# Around Phe15: a nanobody on a RelE toxin

Phe15 is the most distinctive residue of this site: an aromatic side chain on a helix of the target, which in the starting model was touched by five binder residues. The target is the addiction module toxin RelE from the Parcubacteria group. Its helical residues Tyr11, Asp12 and Leu14 lie nearby, with Glu33 on another helix and Ile3 and Phe5 in loops. The site therefore offers greasy surface, two acidic side chains and some exposed backbone.

The binder is a nanobody, numbered sequentially along the chain shown, as is the target. Every structure here is a model, and every effect on binding is a computed score, not a measurement.

Target: MKINFLFSEMYDFLFSLDDISVGKINKSIGLLEKYGHTIRYPHTKNISAGIFELRVIGVNNIRIFFIFKNEEAIILHAIIKKTQKLTHKDLDYVISLKNKLY

Starting nanobody: QVQLVESGGGLVQAGGSLRLSCGASGTDLSDAKLGWYRQASGKQRELVASIGPDDRTRYADSVKGRFTISRDNAKNTVYLQMNSLKPEDTAVYYCKAAKILNSRVYAYWGQGTQVTVSS

In this first template, Lys33 in CDR1 paired with Asp12, while Arg104 in CDR3 paired with Glu33. The side chain of Lys96 hydrogen-bonded to the backbone of Phe15 and Leu17. Each mutant below was built on the template, the best design so far, and replaced it only if predicted to bind better.

## A98P/K99R/R104Y

I'd call A98P/K99R/R104Y, three CDR3 mutations, neutral for predicted binding to the target. The template stayed. Ala98 had packed on Leu14 and Phe15; Pro98 also reached Tyr11. Arg99 gained a hydrogen bond to Tyr11, where Lys99 had made only slight contact. Tyr104 still packed on Asn26 but gave up the salt bridge with Glu33, and Lys33 lost its own with Asp12. Gains and losses may have offset one another.

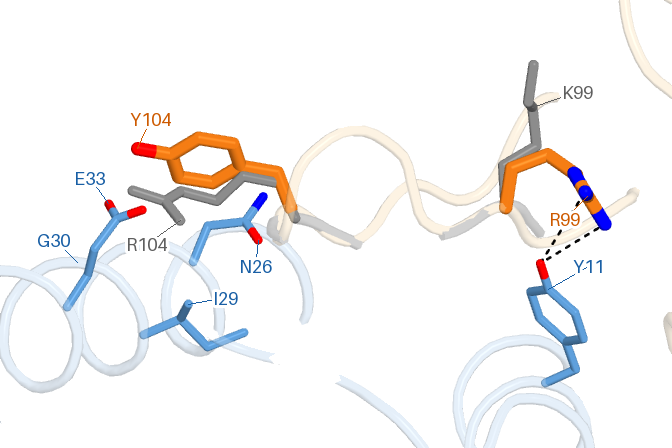
Close-up of R104Y and K99R, with the old side chains in gray, the new ones in orange and the target's Tyr11, Asn26, Ile29, Gly30 and Glu33 in blue. Throughout, dashed lines are the polar contacts of just the one model drawn; the text counts only contacts that most of the models share.

## S103R

The S103R variant's predicted binding to the target underperformed the template, which was kept. Ser103, in CDR3, had packed on Ile3 and hydrogen-bonded to its backbone. Arg103 kept the packing and exchanged the hydrogen bond for a salt bridge with Glu33. The contacts alone don't explain the loss; the bulk of arginine is one possible cause.

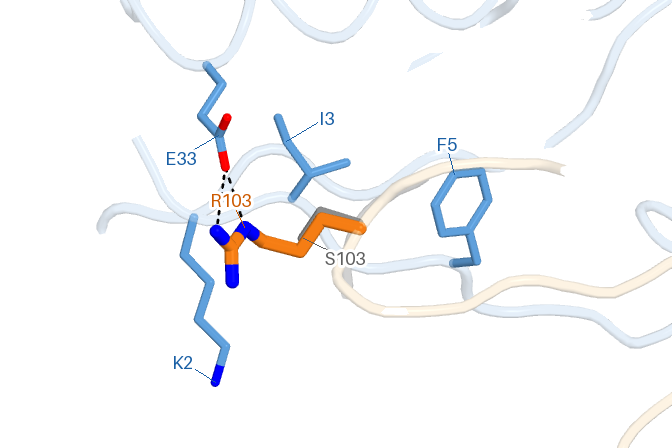
Close-up of S103R beside the target's Lys2, Ile3, Phe5 and Glu33.

## N102R

The binder bearing N102R was predicted to perform like the template, which was retained. Neither Asn102 nor Arg102, both in CDR3, made a steady contact with the target. A side chain that stays clear of the interface would be expected to matter little, even when it gains a charge.

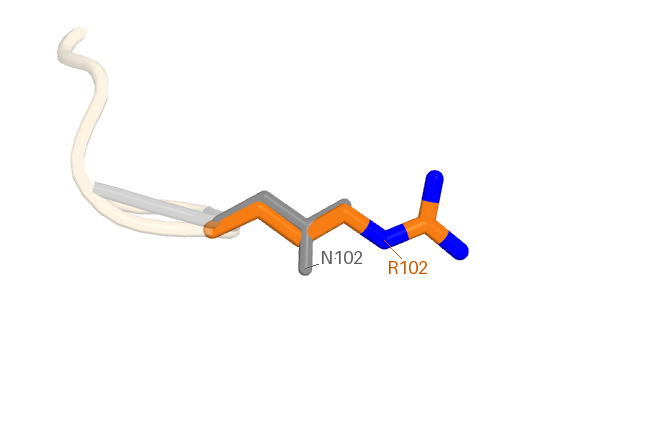
Close-up of N102R, with no target residue close enough to be drawn.

## A97F/K99L

I'd call A97F/K99L neutral for predicted binding to the target, and the template was unchanged. Both CDR3 positions lay at the edge of the contact. Phe97 touched Phe15 no more firmly than Ala97 had, and Leu99 only grazed Tyr11 and Leu14. Nearby, the backbone of Ile100 gained a hydrogen bond to Tyr11, while Lys96 lost the one to the backbone of Phe15. That exchange may explain the even result.

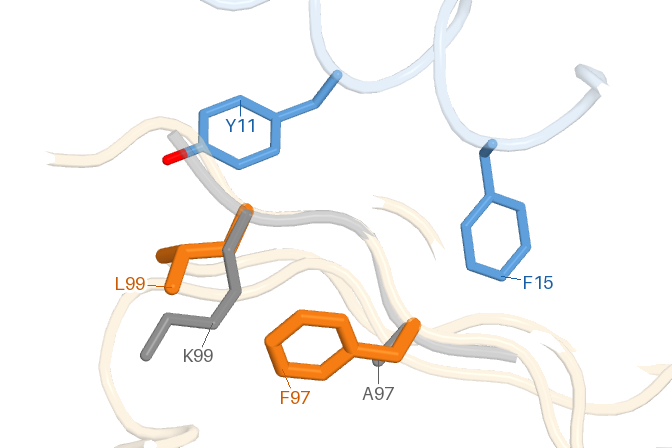
Close-up of K99L and A97F beside the target's Tyr11 and Phe15.

## K33R

The K33R variant's predicted binding to the target paralleled that of the template, which remained in place. Like Lys33, Arg33 in CDR1 packed on Tyr11, Asp12 and Phe15 and formed a salt bridge with Asp12. Keeping the positive charge probably kept the interaction much the same. In CDR3, Ala98 lost Leu14, and Val105 moved from Phe5 and Ile25 to Val22.

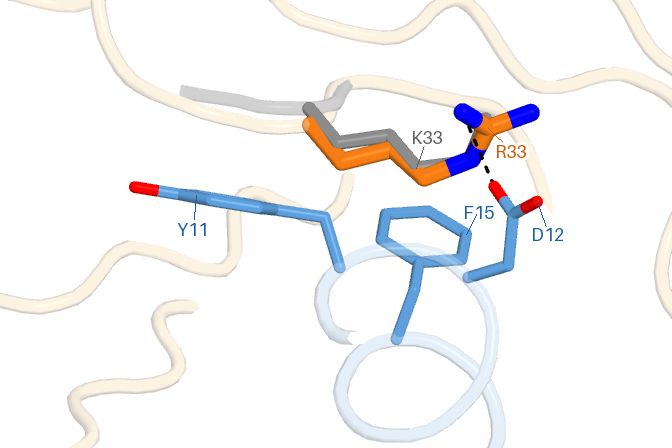
Close-up of K33R beside the target's Tyr11, Asp12 and Phe15.

## S103G/A107V

The binder bearing S103G/A107V was predicted to outperform the template, and both CDR3 mutations were carried forward. Gly103 gave up serine's hydrogen bond to the Ile3 backbone and made only light contact with Ile3, Phe5 and Ile29. Val107 packed on Val22, which Ala107 had scarcely met. The larger hydrophobic side chain at 107 may have helped, but the two mutations were not separated. The gain came despite the loss of Tyr37's hydrogen bond to the Phe15 backbone.

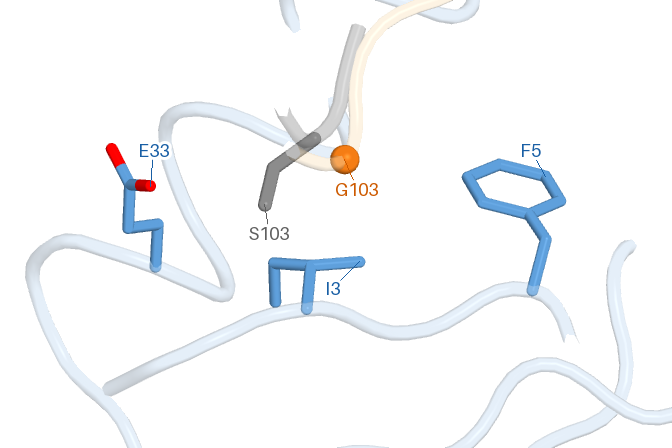
Close-up of S103G beside the target's Ile3, Phe5 and Glu33.

## P53I

I'd call P53I neutral for predicted binding to the target, so the template stood. Pro53, in CDR2, had packed on Tyr11, and Ile53 did the same. One hydrophobic side chain had replaced another against the same aromatic ring, which plausibly accounts for the small effect.

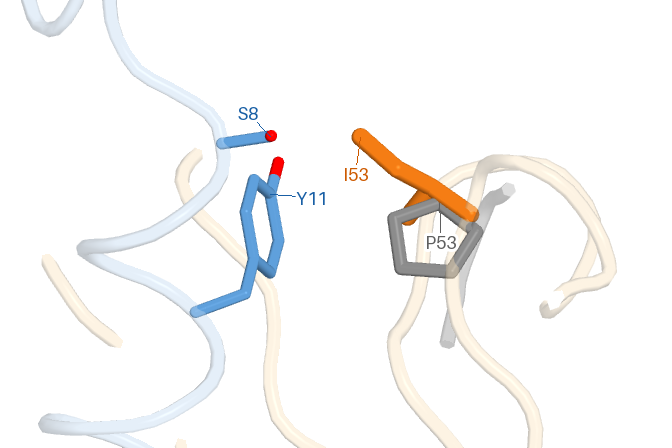
Close-up of P53I beside the target's Ser8 and Tyr11.

## K96T/R104I/V105N

The K96T/R104I/V105N variant's predicted binding to the target fell far below the template's, and none of the three CDR3 mutations was kept. Lys96 had hydrogen-bonded to the backbone of Phe15 and Leu17, Arg104 had paired with Glu33, and Val105 had packed on Leu14 and Val22. The model could not place the mutant reliably, so its new contacts cannot be read. Losing two positive charges from an interface with acidic residues may have contributed, though no single mutation can be blamed.

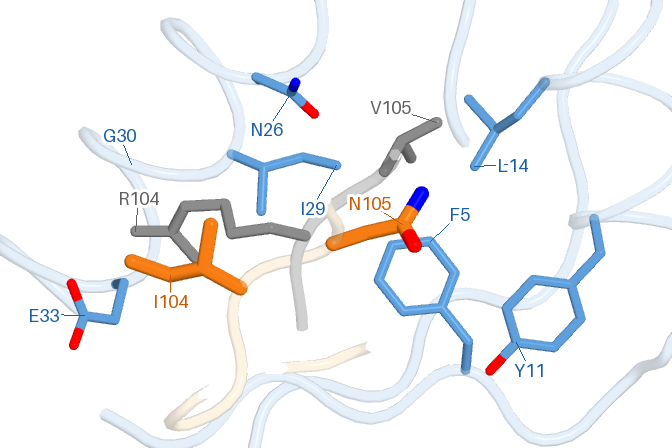
Close-up of V105N and R104I beside the target's Phe5, Tyr11, Leu14, Asn26, Ile29, Gly30 and Glu33.

## L34Y/G103D/V105M

The binder bearing L34Y/G103D/V105M was predicted to underperform the template, which was kept. In CDR1, Tyr34 touched Phe15 as lightly as Leu34 had. In CDR3, Met105 kept its backbone hydrogen bond to Asn26 and its packing on Leu14, but exchanged Val22 for Phe5. Asp103 packed on Ile3 and sat close to Glu33, another negative charge. That repulsion is a likely contributor, though the mutations were tested only together.

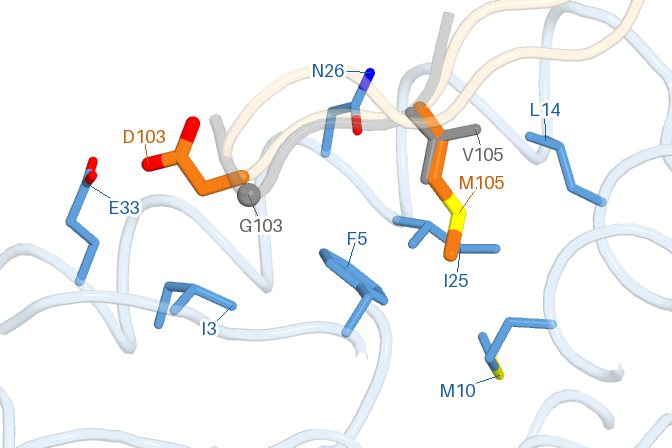
Close-up of V105M and G103D beside the target's Ile3, Phe5, Met10, Leu14, Ile25, Asn26 and Glu33.

## K33A/G52S/P53I

I'd call K33A/G52S/P53I a winner for predicted binding to the target; all three mutations entered the template. Ala33 lost the salt bridge with Asp12 but still packed on Tyr11 and Phe15. In CDR2, Ser52 came lightly against Asp12, and Ile53 packed on Ser8 as well as Tyr11. Asp54 and Arg56 both gained hydrogen bonds to Ser8. This fuller CDR2 contact may have outweighed the lost charge pair. P53I alone had been neutral in the earlier template, but the trio's gain cannot be assigned to any one member.

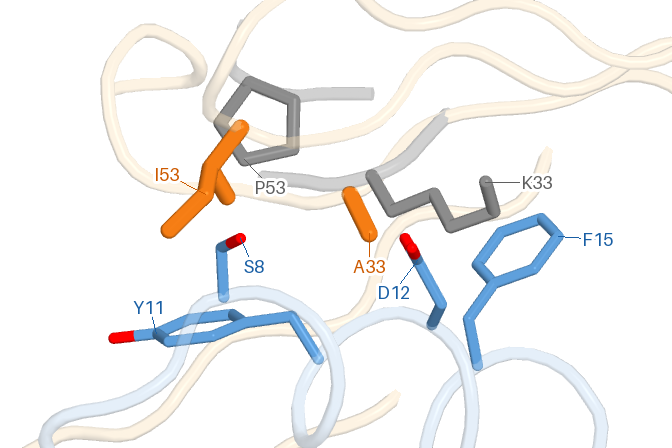
Close-up of K33A and P53I beside the target's Ser8, Tyr11, Asp12 and Phe15.

## S52T/R104Y

The S52T/R104Y variant's predicted binding to the target paralleled that of the template, which stayed as it was. Thr52, in CDR2, packed on Asp12 more firmly than Ser52 had. In CDR3, Tyr104 replaced arginine's salt bridge with a hydrogen bond to Glu33 and packed on Asn26, Ile29, Gly30 and Glu33. Tyrosine's broad, polar-tipped ring may have compensated for the missing charge.

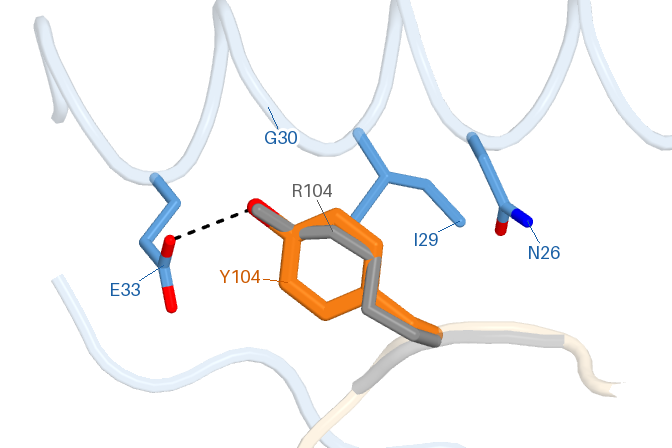
Close-up of R104Y beside the target's Asn26, Ile29, Gly30 and Glu33.

## R56K/R58K

The binder bearing R56K/R58K was predicted to perform like the template, which did not change. Both positions are in CDR2. Arg56 had hydrogen-bonded to Ser8 and paired with Asp12, whereas Lys56 made no steady contact; position 58 made none before or after. The contacts don't explain why so little was lost, although both mutations preserved positive charge.

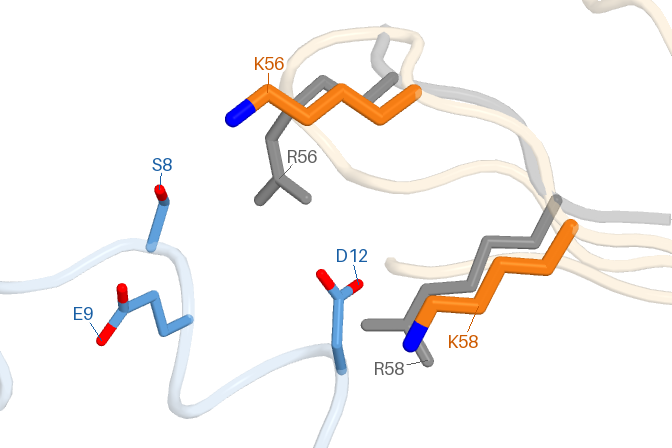
Close-up of R56K and R58K beside the target's Ser8, Glu9 and Asp12.

## G35A

I'd call G35A a clear loser for predicted binding to the target, far behind the template, which was kept. Gly35, in CDR1, had only brushed Phe15. Ala35 packed on it, and Tyr37 regained a hydrogen bond to the Phe15 backbone, yet the score fell sharply. The added contacts don't explain this; perhaps even a methyl group is too large here.

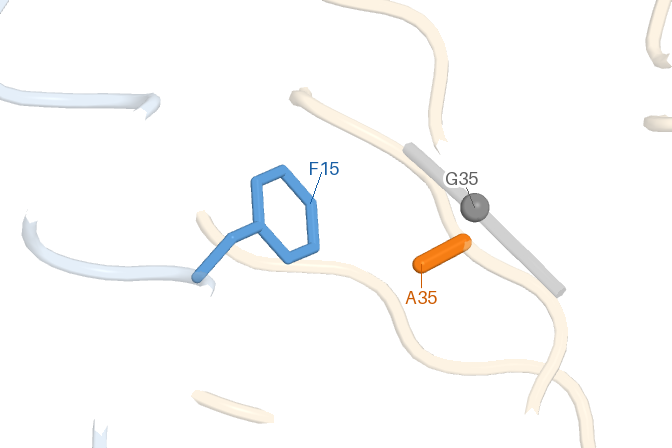
Close-up of G35A beside the target's Phe15.

## A33D/K96N/G103Q

The A33D/K96N/G103Q variant's predicted binding to the target fell far short of the template's, and nothing was carried forward. Asp33 kept Tyr11 but lost Phe15. Asn96 only skimmed Phe15, without lysine's hydrogen bonds to the Phe15 and Leu17 backbones. Gln103 gained packing on Lys2 and Ile3, plus hydrogen bonds to the Ile3 backbone and Glu33. The binder also shifted on the target, and Ile53 lost Ser8 and Tyr11. Asparagine's shorter side chain may have been one cause among several.

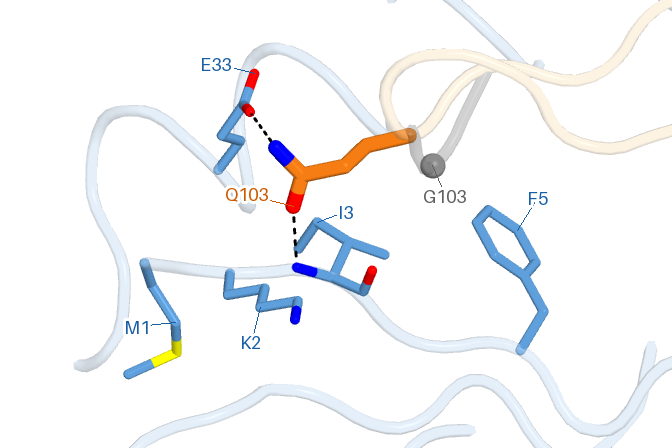
Close-up of G103Q beside the target's Met1, Lys2, Ile3, Phe5 and Glu33.

## R56L/R104Q/V105H

The binder bearing R56L/R104Q/V105H was predicted to underperform the template by a wide margin, so the template held. Arg56 had paired with Asp12 and Arg104 with Glu33, while Val105 had packed on Leu14 and Val22. The mutant had no dependable modelled position, leaving its contacts unknown. Removing both arginine charges probably hurt, but the share of each mutation is unresolved.

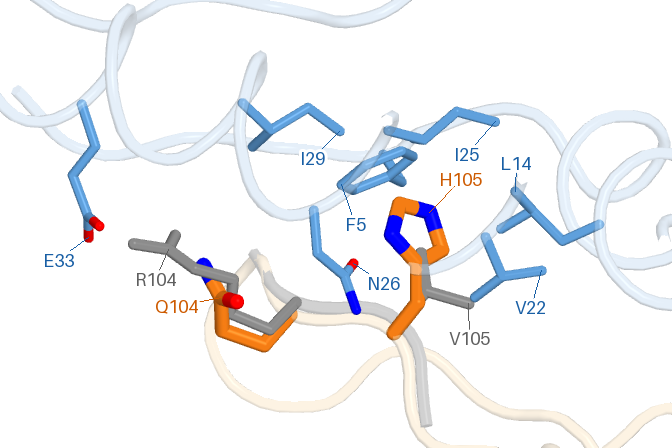
Close-up of V105H and R104Q beside the target's Phe5, Leu14, Val22, Ile25, Asn26, Ile29 and Glu33.

## A98L

I'd call A98L a winner for predicted binding to the target, and it joined the template. In CDR3, Ala98 had packed only on Phe15; Leu98 packed on Tyr11, Leu14 and Phe15. Tyr37 also regained its hydrogen bond to the Phe15 backbone. As a single mutation, A98L can be credited with the gain, which probably reflects its larger hydrophobic surface.

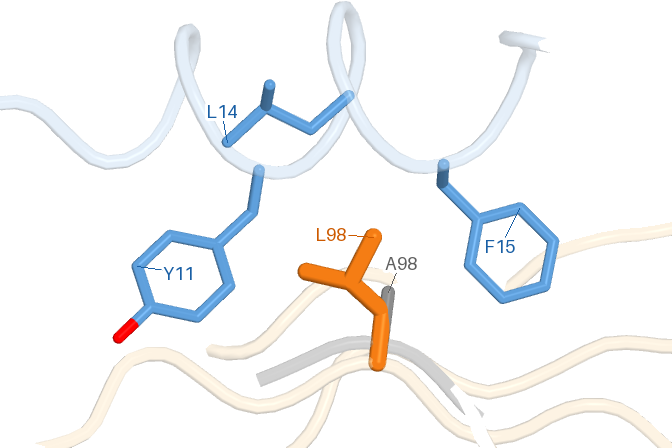
Close-up of A98L beside the target's Tyr11, Leu14 and Phe15.

## The final design

The A98L mutant was the best overall, predicted to bind far better than the starting nanobody. It carries K33A, G52S, P53I, A98L, S103G and A107V.

Final nanobody: QVQLVESGGGLVQAGGSLRLSCGASGTDLSDAALGWYRQASGKQRELVASISIDDRTRYADSVKGRFTISRDNAKNTVYLQMNSLKPEDTAVYYCKALKILNGRVYVYWGQGTQVTVSS

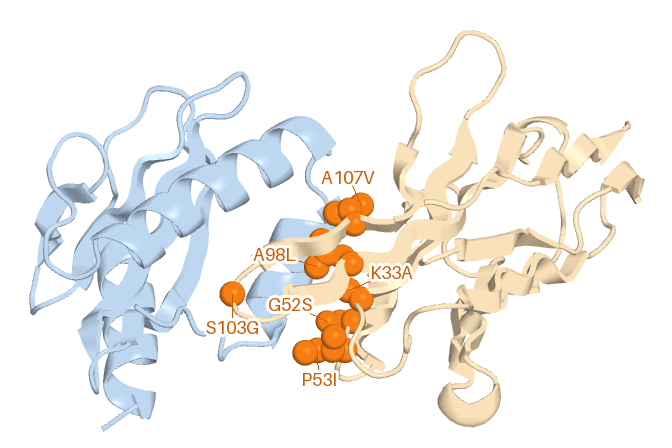
The whole final complex, with the target in pale blue, the binder in pale orange and the side chains that differ from the start as orange spheres.

## What this target wants from a binder

The predictions favor a hydrophobic CDR3 centred on Phe15, Tyr11 and Leu14. Position 98 gave the clearest lesson: leucine beat alanine on its own. Valine at 105 survived every challenge, though its replacements were always tested in company. Valine at 107 is a reasonable choice beside Val22, but its benefit was never separated from that of S103G.

Lysine at 96 appears worth keeping for its hydrogen bonds to the Phe15 and Leu17 backbones; threonine and asparagine occurred only in combinations that scored far worse. Position 104 faces Glu33 and accepted arginine or tyrosine, while isoleucine and glutamine appeared only in failing groups. At 56, a positive charge seems the safer choice opposite Asp12.

Small residues are favored at two positions. Glycine at 35 should stay, since alanine alone was strongly unfavorable. Glycine also suits 103, where arginine alone was worse and aspartate and glutamine belonged to losing combinations. Near Glu33, added negative charge is best avoided.

Position 33 tolerated lysine or arginine and held alanine in a winning trio, so its salt bridge with Asp12 seems dispensable. Isoleucine at 53 is acceptable and may help alongside the right neighbors. Position 102, away from the interface, offers little leverage.